# Reading a minibinder's interface with antibiotic biosynthesis monooxygenase

An arginine projects from a helix of the target, antibiotic biosynthesis monooxygenase, offering both a positive charge and a long stem to lean against. Here a 91-residue minibinder lays its strands across that largely helical site.

Target sequence: MILEIATFDIKEQSQTAFIDAFQEAKLVVSKSKGFIGLEFQHCIEIPTKFVVLIQWETLEDHTIGFRESPLFTQWRAILSPHFQNPPIAEHFEIIDSL

Starting binder: GPIKFSITKLKTFTIYVFEVAEGYDAEKYFEEISDYFIKKYGLKLDSESEKDDFLEIFYNSKEYDVYFYLDKKASSFAIAFLDKEKVKKLQ

A model of the two together, with the target as the first chain:
């Protein structure tokens, strides 16, 4: 199991529209093979900063399966109009838990 | 056929996604279809960028911000019409 953390930098005037668009975007990514679940987070300190945490069965399910599918094209087309800067996506594996 | 398309309608924008079949040139279809919409709506080029084989081209008109996306890795492209008045009302 792999955790993707994607950080979004959203145009100041687009925050509400971005949250609304994400309601459709989350359904798009949820159709991708290996998708387990997601959490959508809004930074309290920085109103234009959002994070999505997506759990994938494997790294390749995100970086190849989703990335190289029309679902990714749709995901970006739904969300990109609201981006101030390109999003940053990083992947994490569990080292320890309590 | 060589292209399948779908439409997603949201509160502030409409998105057309085009999937190009294996063996066909997605970039060629993107250029032809994008040229059609640019002429039809009198769109003006604003900006263009590309990263990770994903090309984004922003156009605008009085009523719409229009985004053209070519996804080379997915052999797909998309066109999003963002209604400027609806975005203002949502905020």

Every structure and effect on binding below is a computed estimate, not a measurement. Each candidate mutates the incumbent, the best design so far, and is judged against it. Mutations always refer to the binder.

## 1. F77→Y + Q91→F

The predicted effect on affinity is strongly detrimental. Position 77 only grazes target T73 either way. F91 rests on target T16 and A17 but gives up glutamine's hydrogen bond to the Q13 backbone, while binder T8 loses target E24 and Q74. Neither mutation can be blamed alone.

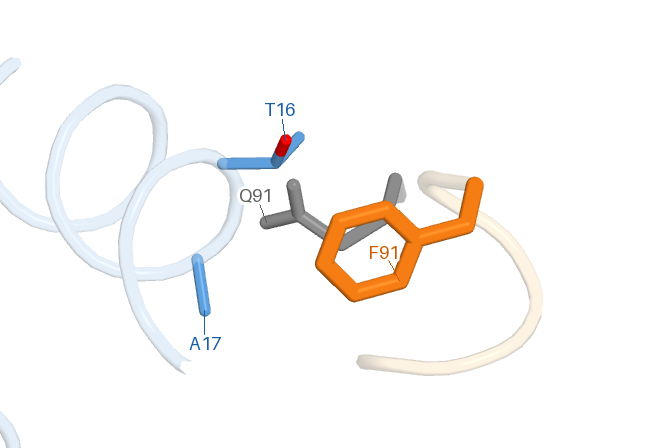
Q91→F near target T16 and A17, with the old binder overlaid on the new pose (old side chain gray, new orange, target blue). Only one of the repeated predictions is pictured each time, with dashes for its possible hydrogen bonds; the text follows the consensus of the predictions, so the two can differ.

## 2. A74→E + Q91→E

This variant will presumably bind far more weakly than the incumbent. Originally, A74 touches target E68 and S69, and Q91 meets target Q13 and S14. The mutant cannot be placed reliably, so repulsion between E74 and target E68 is only a guess.

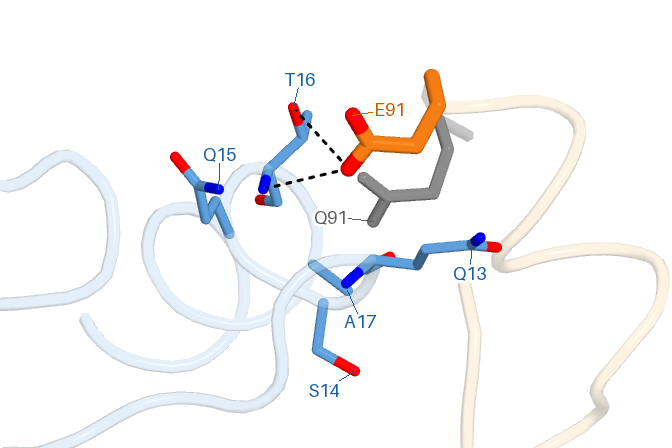
Q91→E beside target Q13 through A17.

## 3. Q91→N

Against the target, this variant is predicted to match the incumbent, which stays. The shorter amide keeps the hydrogen bond to the target's Q13 backbone and adds others to T16 and A17. Extra hydrogen bonds need not pay, perhaps because they replace bonds to water.

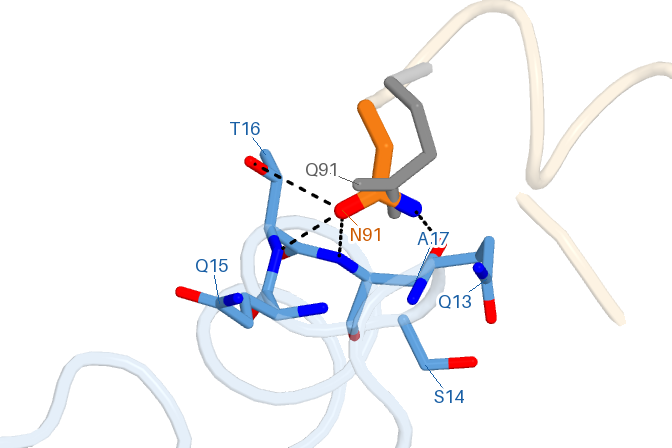
Q91→N alongside target Q13 through A17.

## 4. D71→L

The expected effect on affinity is detrimental. D71 forms a salt bridge with target R67 and a hydrogen bond to T73. Leucine can make neither and leans on target E68 and F72, apparently a poor exchange.

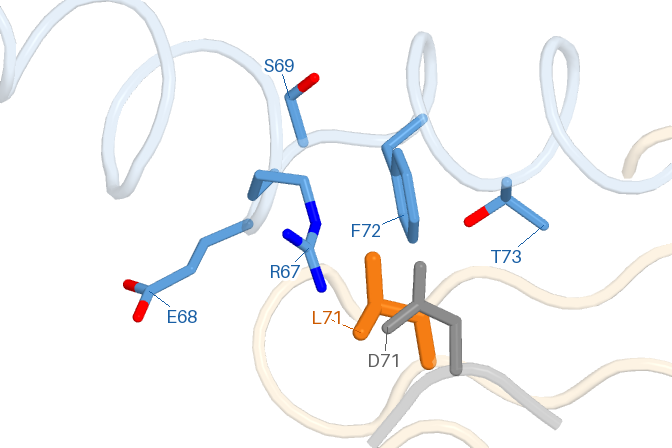
D71→L among target R67, E68, F72 and T73.

## 5. D71→F

Binding is predicted to be much weaker than the incumbent's. The ring reaches target F72, T73 and R76, but aspartate's polar bonds disappear, as does the salt bridge from binder E56 to target R76. Its bulk may disturb that neighboring pair.

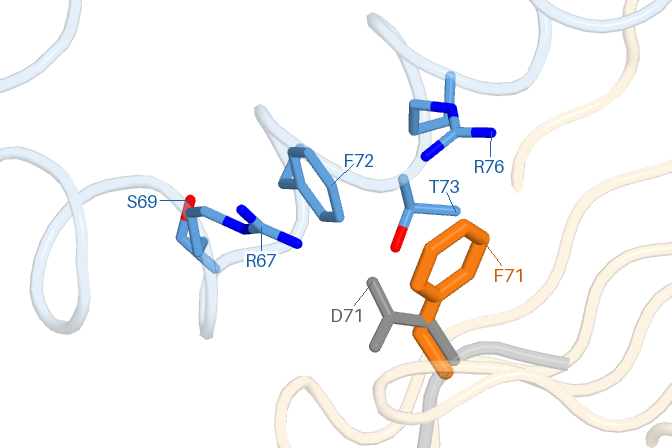
D71→F with target R67, F72, T73 and R76.

## 6. K11→P + K73→G

In the prediction, this pair performs worse than the incumbent. Proline trades lysine's salt bridge with target D20 for contact with E24, while glycine lets go of target E68. The pose shifts, possibly because both mutations also change loop flexibility.

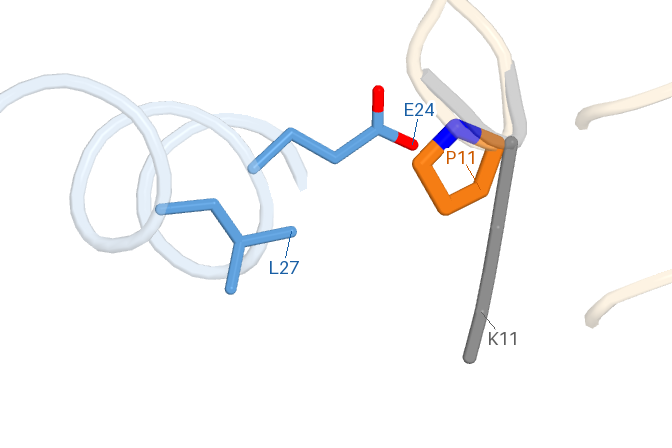
K11→P near target E24 and L27, with the old binder overlaid on the new pose.

## 7. E56→Q + Y67→H

The modelled effect on affinity is unfavorable. H67 still touches target P81, as tyrosine does, but neutral Q56 loses the salt bridge to target R76 and merely brushes S80. The missing charge is a plausible cause, though it is not tested separately.

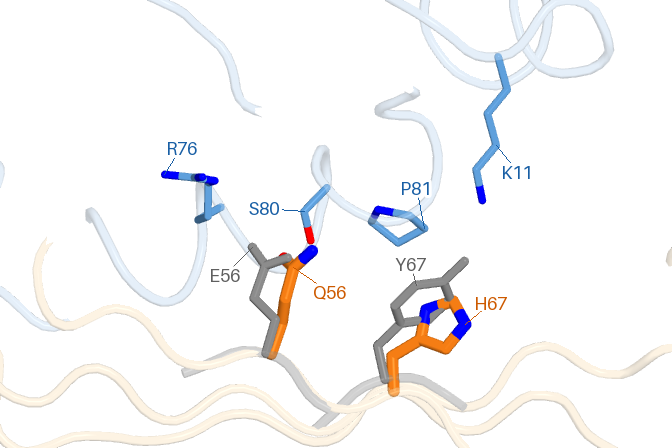
E56→Q + Y67→H with target K11, R76, S80 and P81.

## 8. F54→Q + A80→F

This variant is expected to bind far less tightly than the incumbent. Both positions start with only faint contacts. Q54 now hydrogen-bonds to target R76, and F80 presses against target A77, I78 and P81. Yet binder T8 loses target E24 and Q74, suggesting that added bulk unseats the sheet.

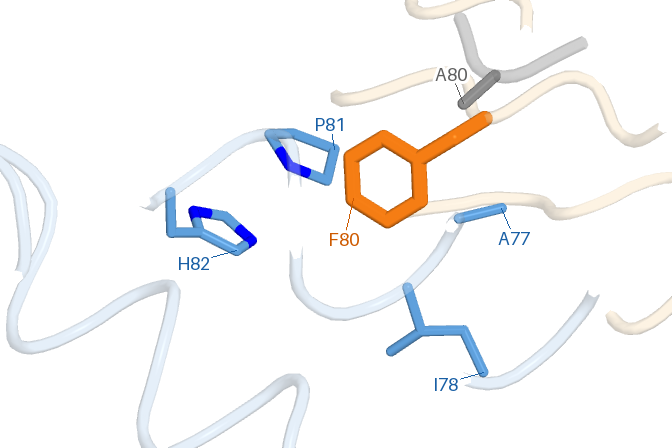
A80→F facing target A77, I78, P81 and H82.

## 9. I15→F + S76→L

Against the target, this candidate is computed to perform far worse than the incumbent. Position 15 keeps target I78 but exchanges A77 for Q74, and position 76 moves from target T73 to S69 and P70. Binder T8 again loses its partners, so the larger side chains may fit poorly.

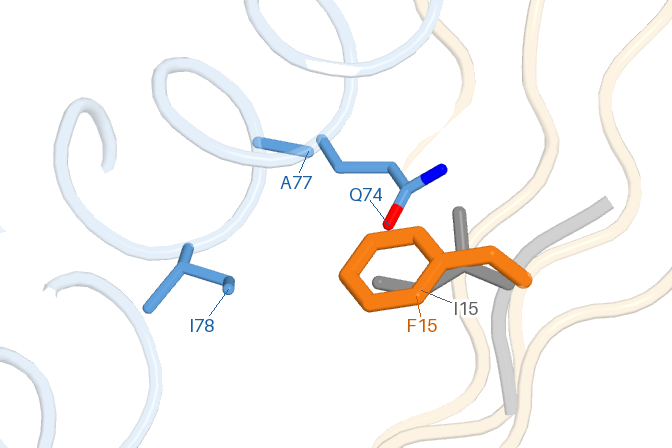
I15→F near target Q74, A77 and I78, with the old binder overlaid on the new pose.

## 10. I15→V + D71→N

The predicted effect on affinity is beneficial, and both mutations carry forward. Valine retains isoleucine's contacts with target A77 and I78. N71 surrenders the salt bridge but hydrogen-bonds to the target backbone at R67 and S69, while keeping the bond to T73. Binder L10 also gains target I78.

Read alongside leucine and phenylalanine, this suggests that position 71 needs compact hydrogen bonding more than charge, although valine may share the credit.

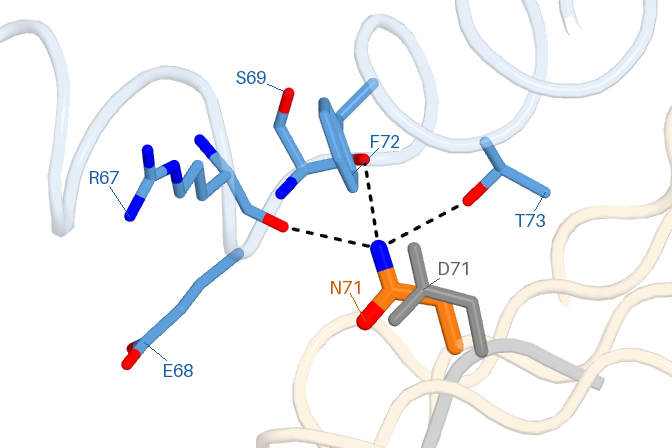
D71→N among target R67, S69 and T73.

## 11. E31→K

This variant will presumably bind on par with the incumbent, and it is not kept. Position 31, on the binder's first helix, has no lasting target contact with either charge, which probably explains the indifference.

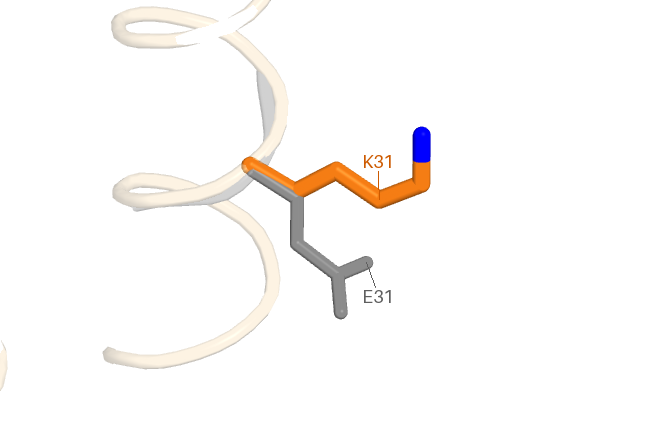
E31→K, with no target residue near enough to draw.

## 12. L10→T + F54→W

This pair is predicted to perform worse than the incumbent. L10 spans target A21, E24 and I78, whereas the smaller, polar threonine reaches only A21. W54 meets the same target residues as phenylalanine: F72, T73 and R76. Binder N71 also loses its bond to the target's R67 backbone, and either loss could matter.

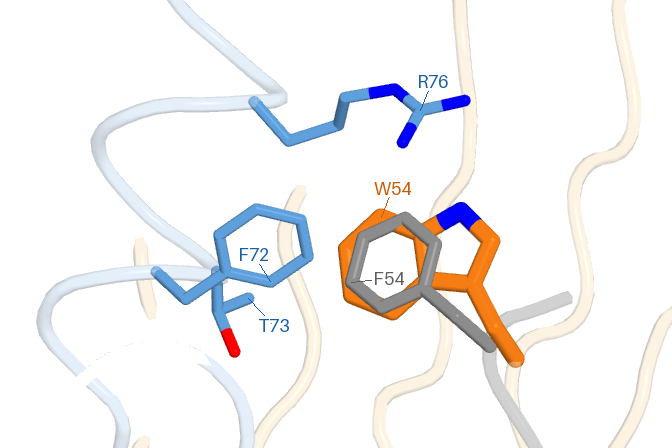
F54→W against target F72, T73 and R76.

## 13. Y69→D + A74→K

The expected effect on affinity is severely detrimental. In the incumbent, Y69 lies against target R76, A77 and S80, hydrogen-bonding to the last, and A74 touches target S69. The mutant's placement is too uncertain for contacts to explain the result.

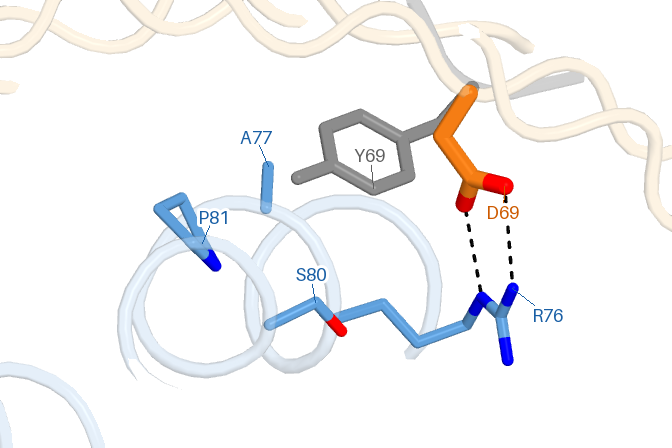
Y69→D with target R76, A77, S80 and P81.

## 14. K73→G + S76→D

Modelled binding is weaker than the incumbent's. D76 preserves serine's contacts with target P70 and T73, hydrogen bond included, but glycine removes a salt bridge to target E68. Both candidates containing G73 fall behind, which hints that the lysine is useful without proving it.

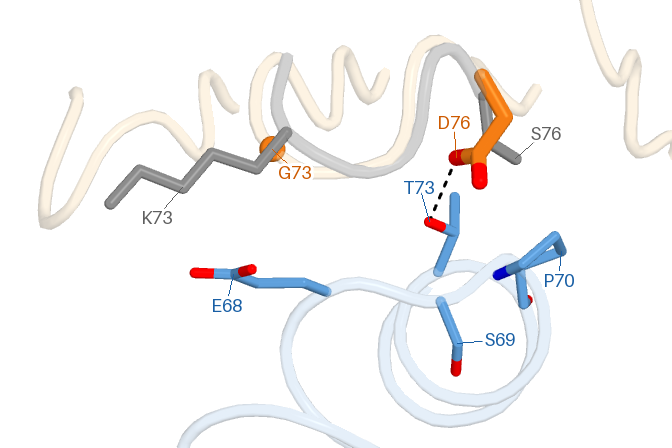
K73→G + S76→D beside target E68, S69, P70 and T73.

## 15. Y69→G

Against the target, this variant is predicted to outperform the incumbent, and it takes over. Glycine abandons tyrosine's contacts with target R76, A77 and S80, but binder E56 now hydrogen-bonds to S80 and binder F58 settles against it. Removing the ring may let these neighbors approach. The loss of tyrosine alone therefore seems unlikely to explain candidate 13.

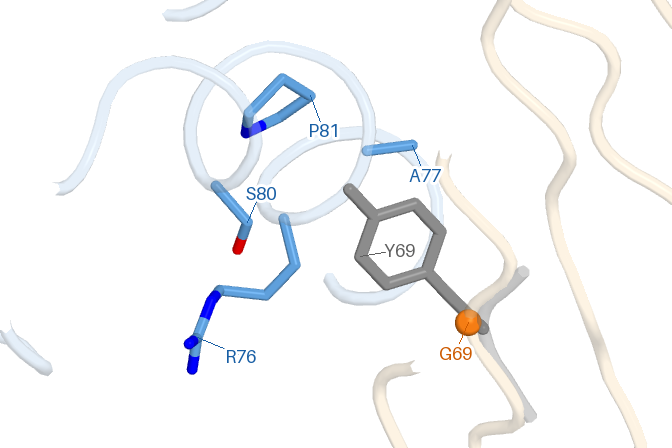
Y69→G opposite target R76, A77, S80 and P81.

## 16. F5→L + F13→S

The computed effect on affinity is beneficial, and both mutations are kept. Position 5 has no stable target contact before or after, while S13 relinquishes phenylalanine's hold on target A21, I78 and H82. Elsewhere, binder D65 gains a salt bridge with target K11, and binder L82 meets target H82. The sheet may settle differently, but the contacts do not reveal which mutation helps.

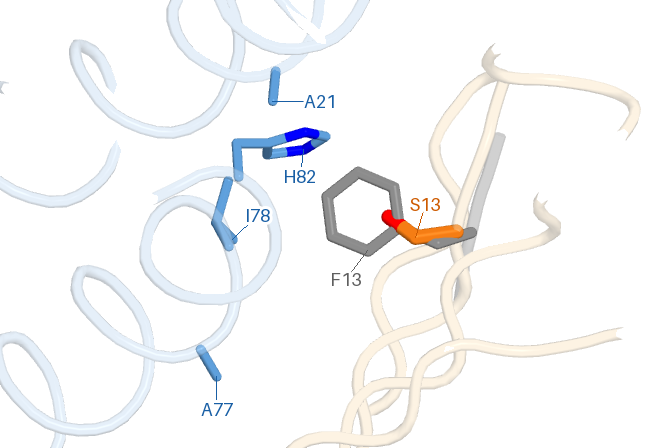
F13→S near target A21, A77, I78 and H82.

## What this target wants

Candidate 16 is the best overall, predicted to be far better than the start, with a confidently modelled interface. It carries F5→L + F13→S + I15→V + Y69→G + D71→N.

Final binder: GPIKLSITKLKTSTVYVFEVAEGYDAEKYFEEISDYFIKKYGLKLDSESEKDDFLEIFYNSKEYDVYFGLNKKASSFAIAFLDKEKVKKLQ

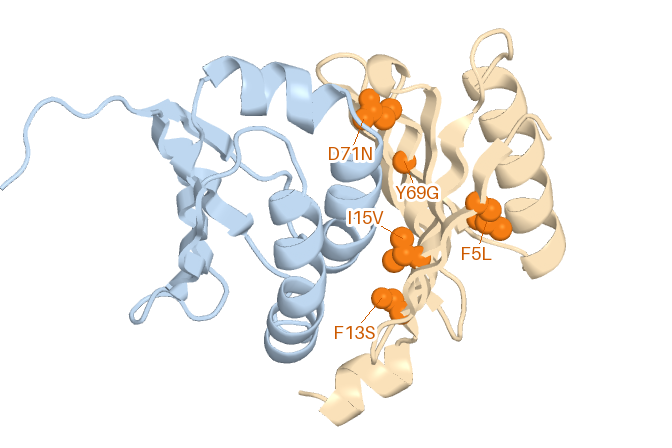
The final complex, with the target pale blue, the binder pale orange and side chains that differ from the start as orange spheres.

The predictions favor modest hydrophobic side chains at binder positions 10 and 15, around target I78, with the aromatic F54 and Y67 flanking target R76. They favor a compact polar residue at 71, best represented by asparagine bonding to target T73 and the nearby backbone. The preferred design also pairs binder E56 with target R76 and binder K11 with target D20, and keeps binder K73 beside target E68. Binder T8 hydrogen-bonds to target Q74, and either amide appears to serve at binder position 91.

The predictions disfavor hydrophobic replacements at 71. Less certainly, since these mutations come in pairs, they also disfavor bulk at 15, 76 and 80 and charge at 69 and 74. They favor a small residue at 69, and possibly at 13, where giving up a contact seems to let neighboring side chains reach the target.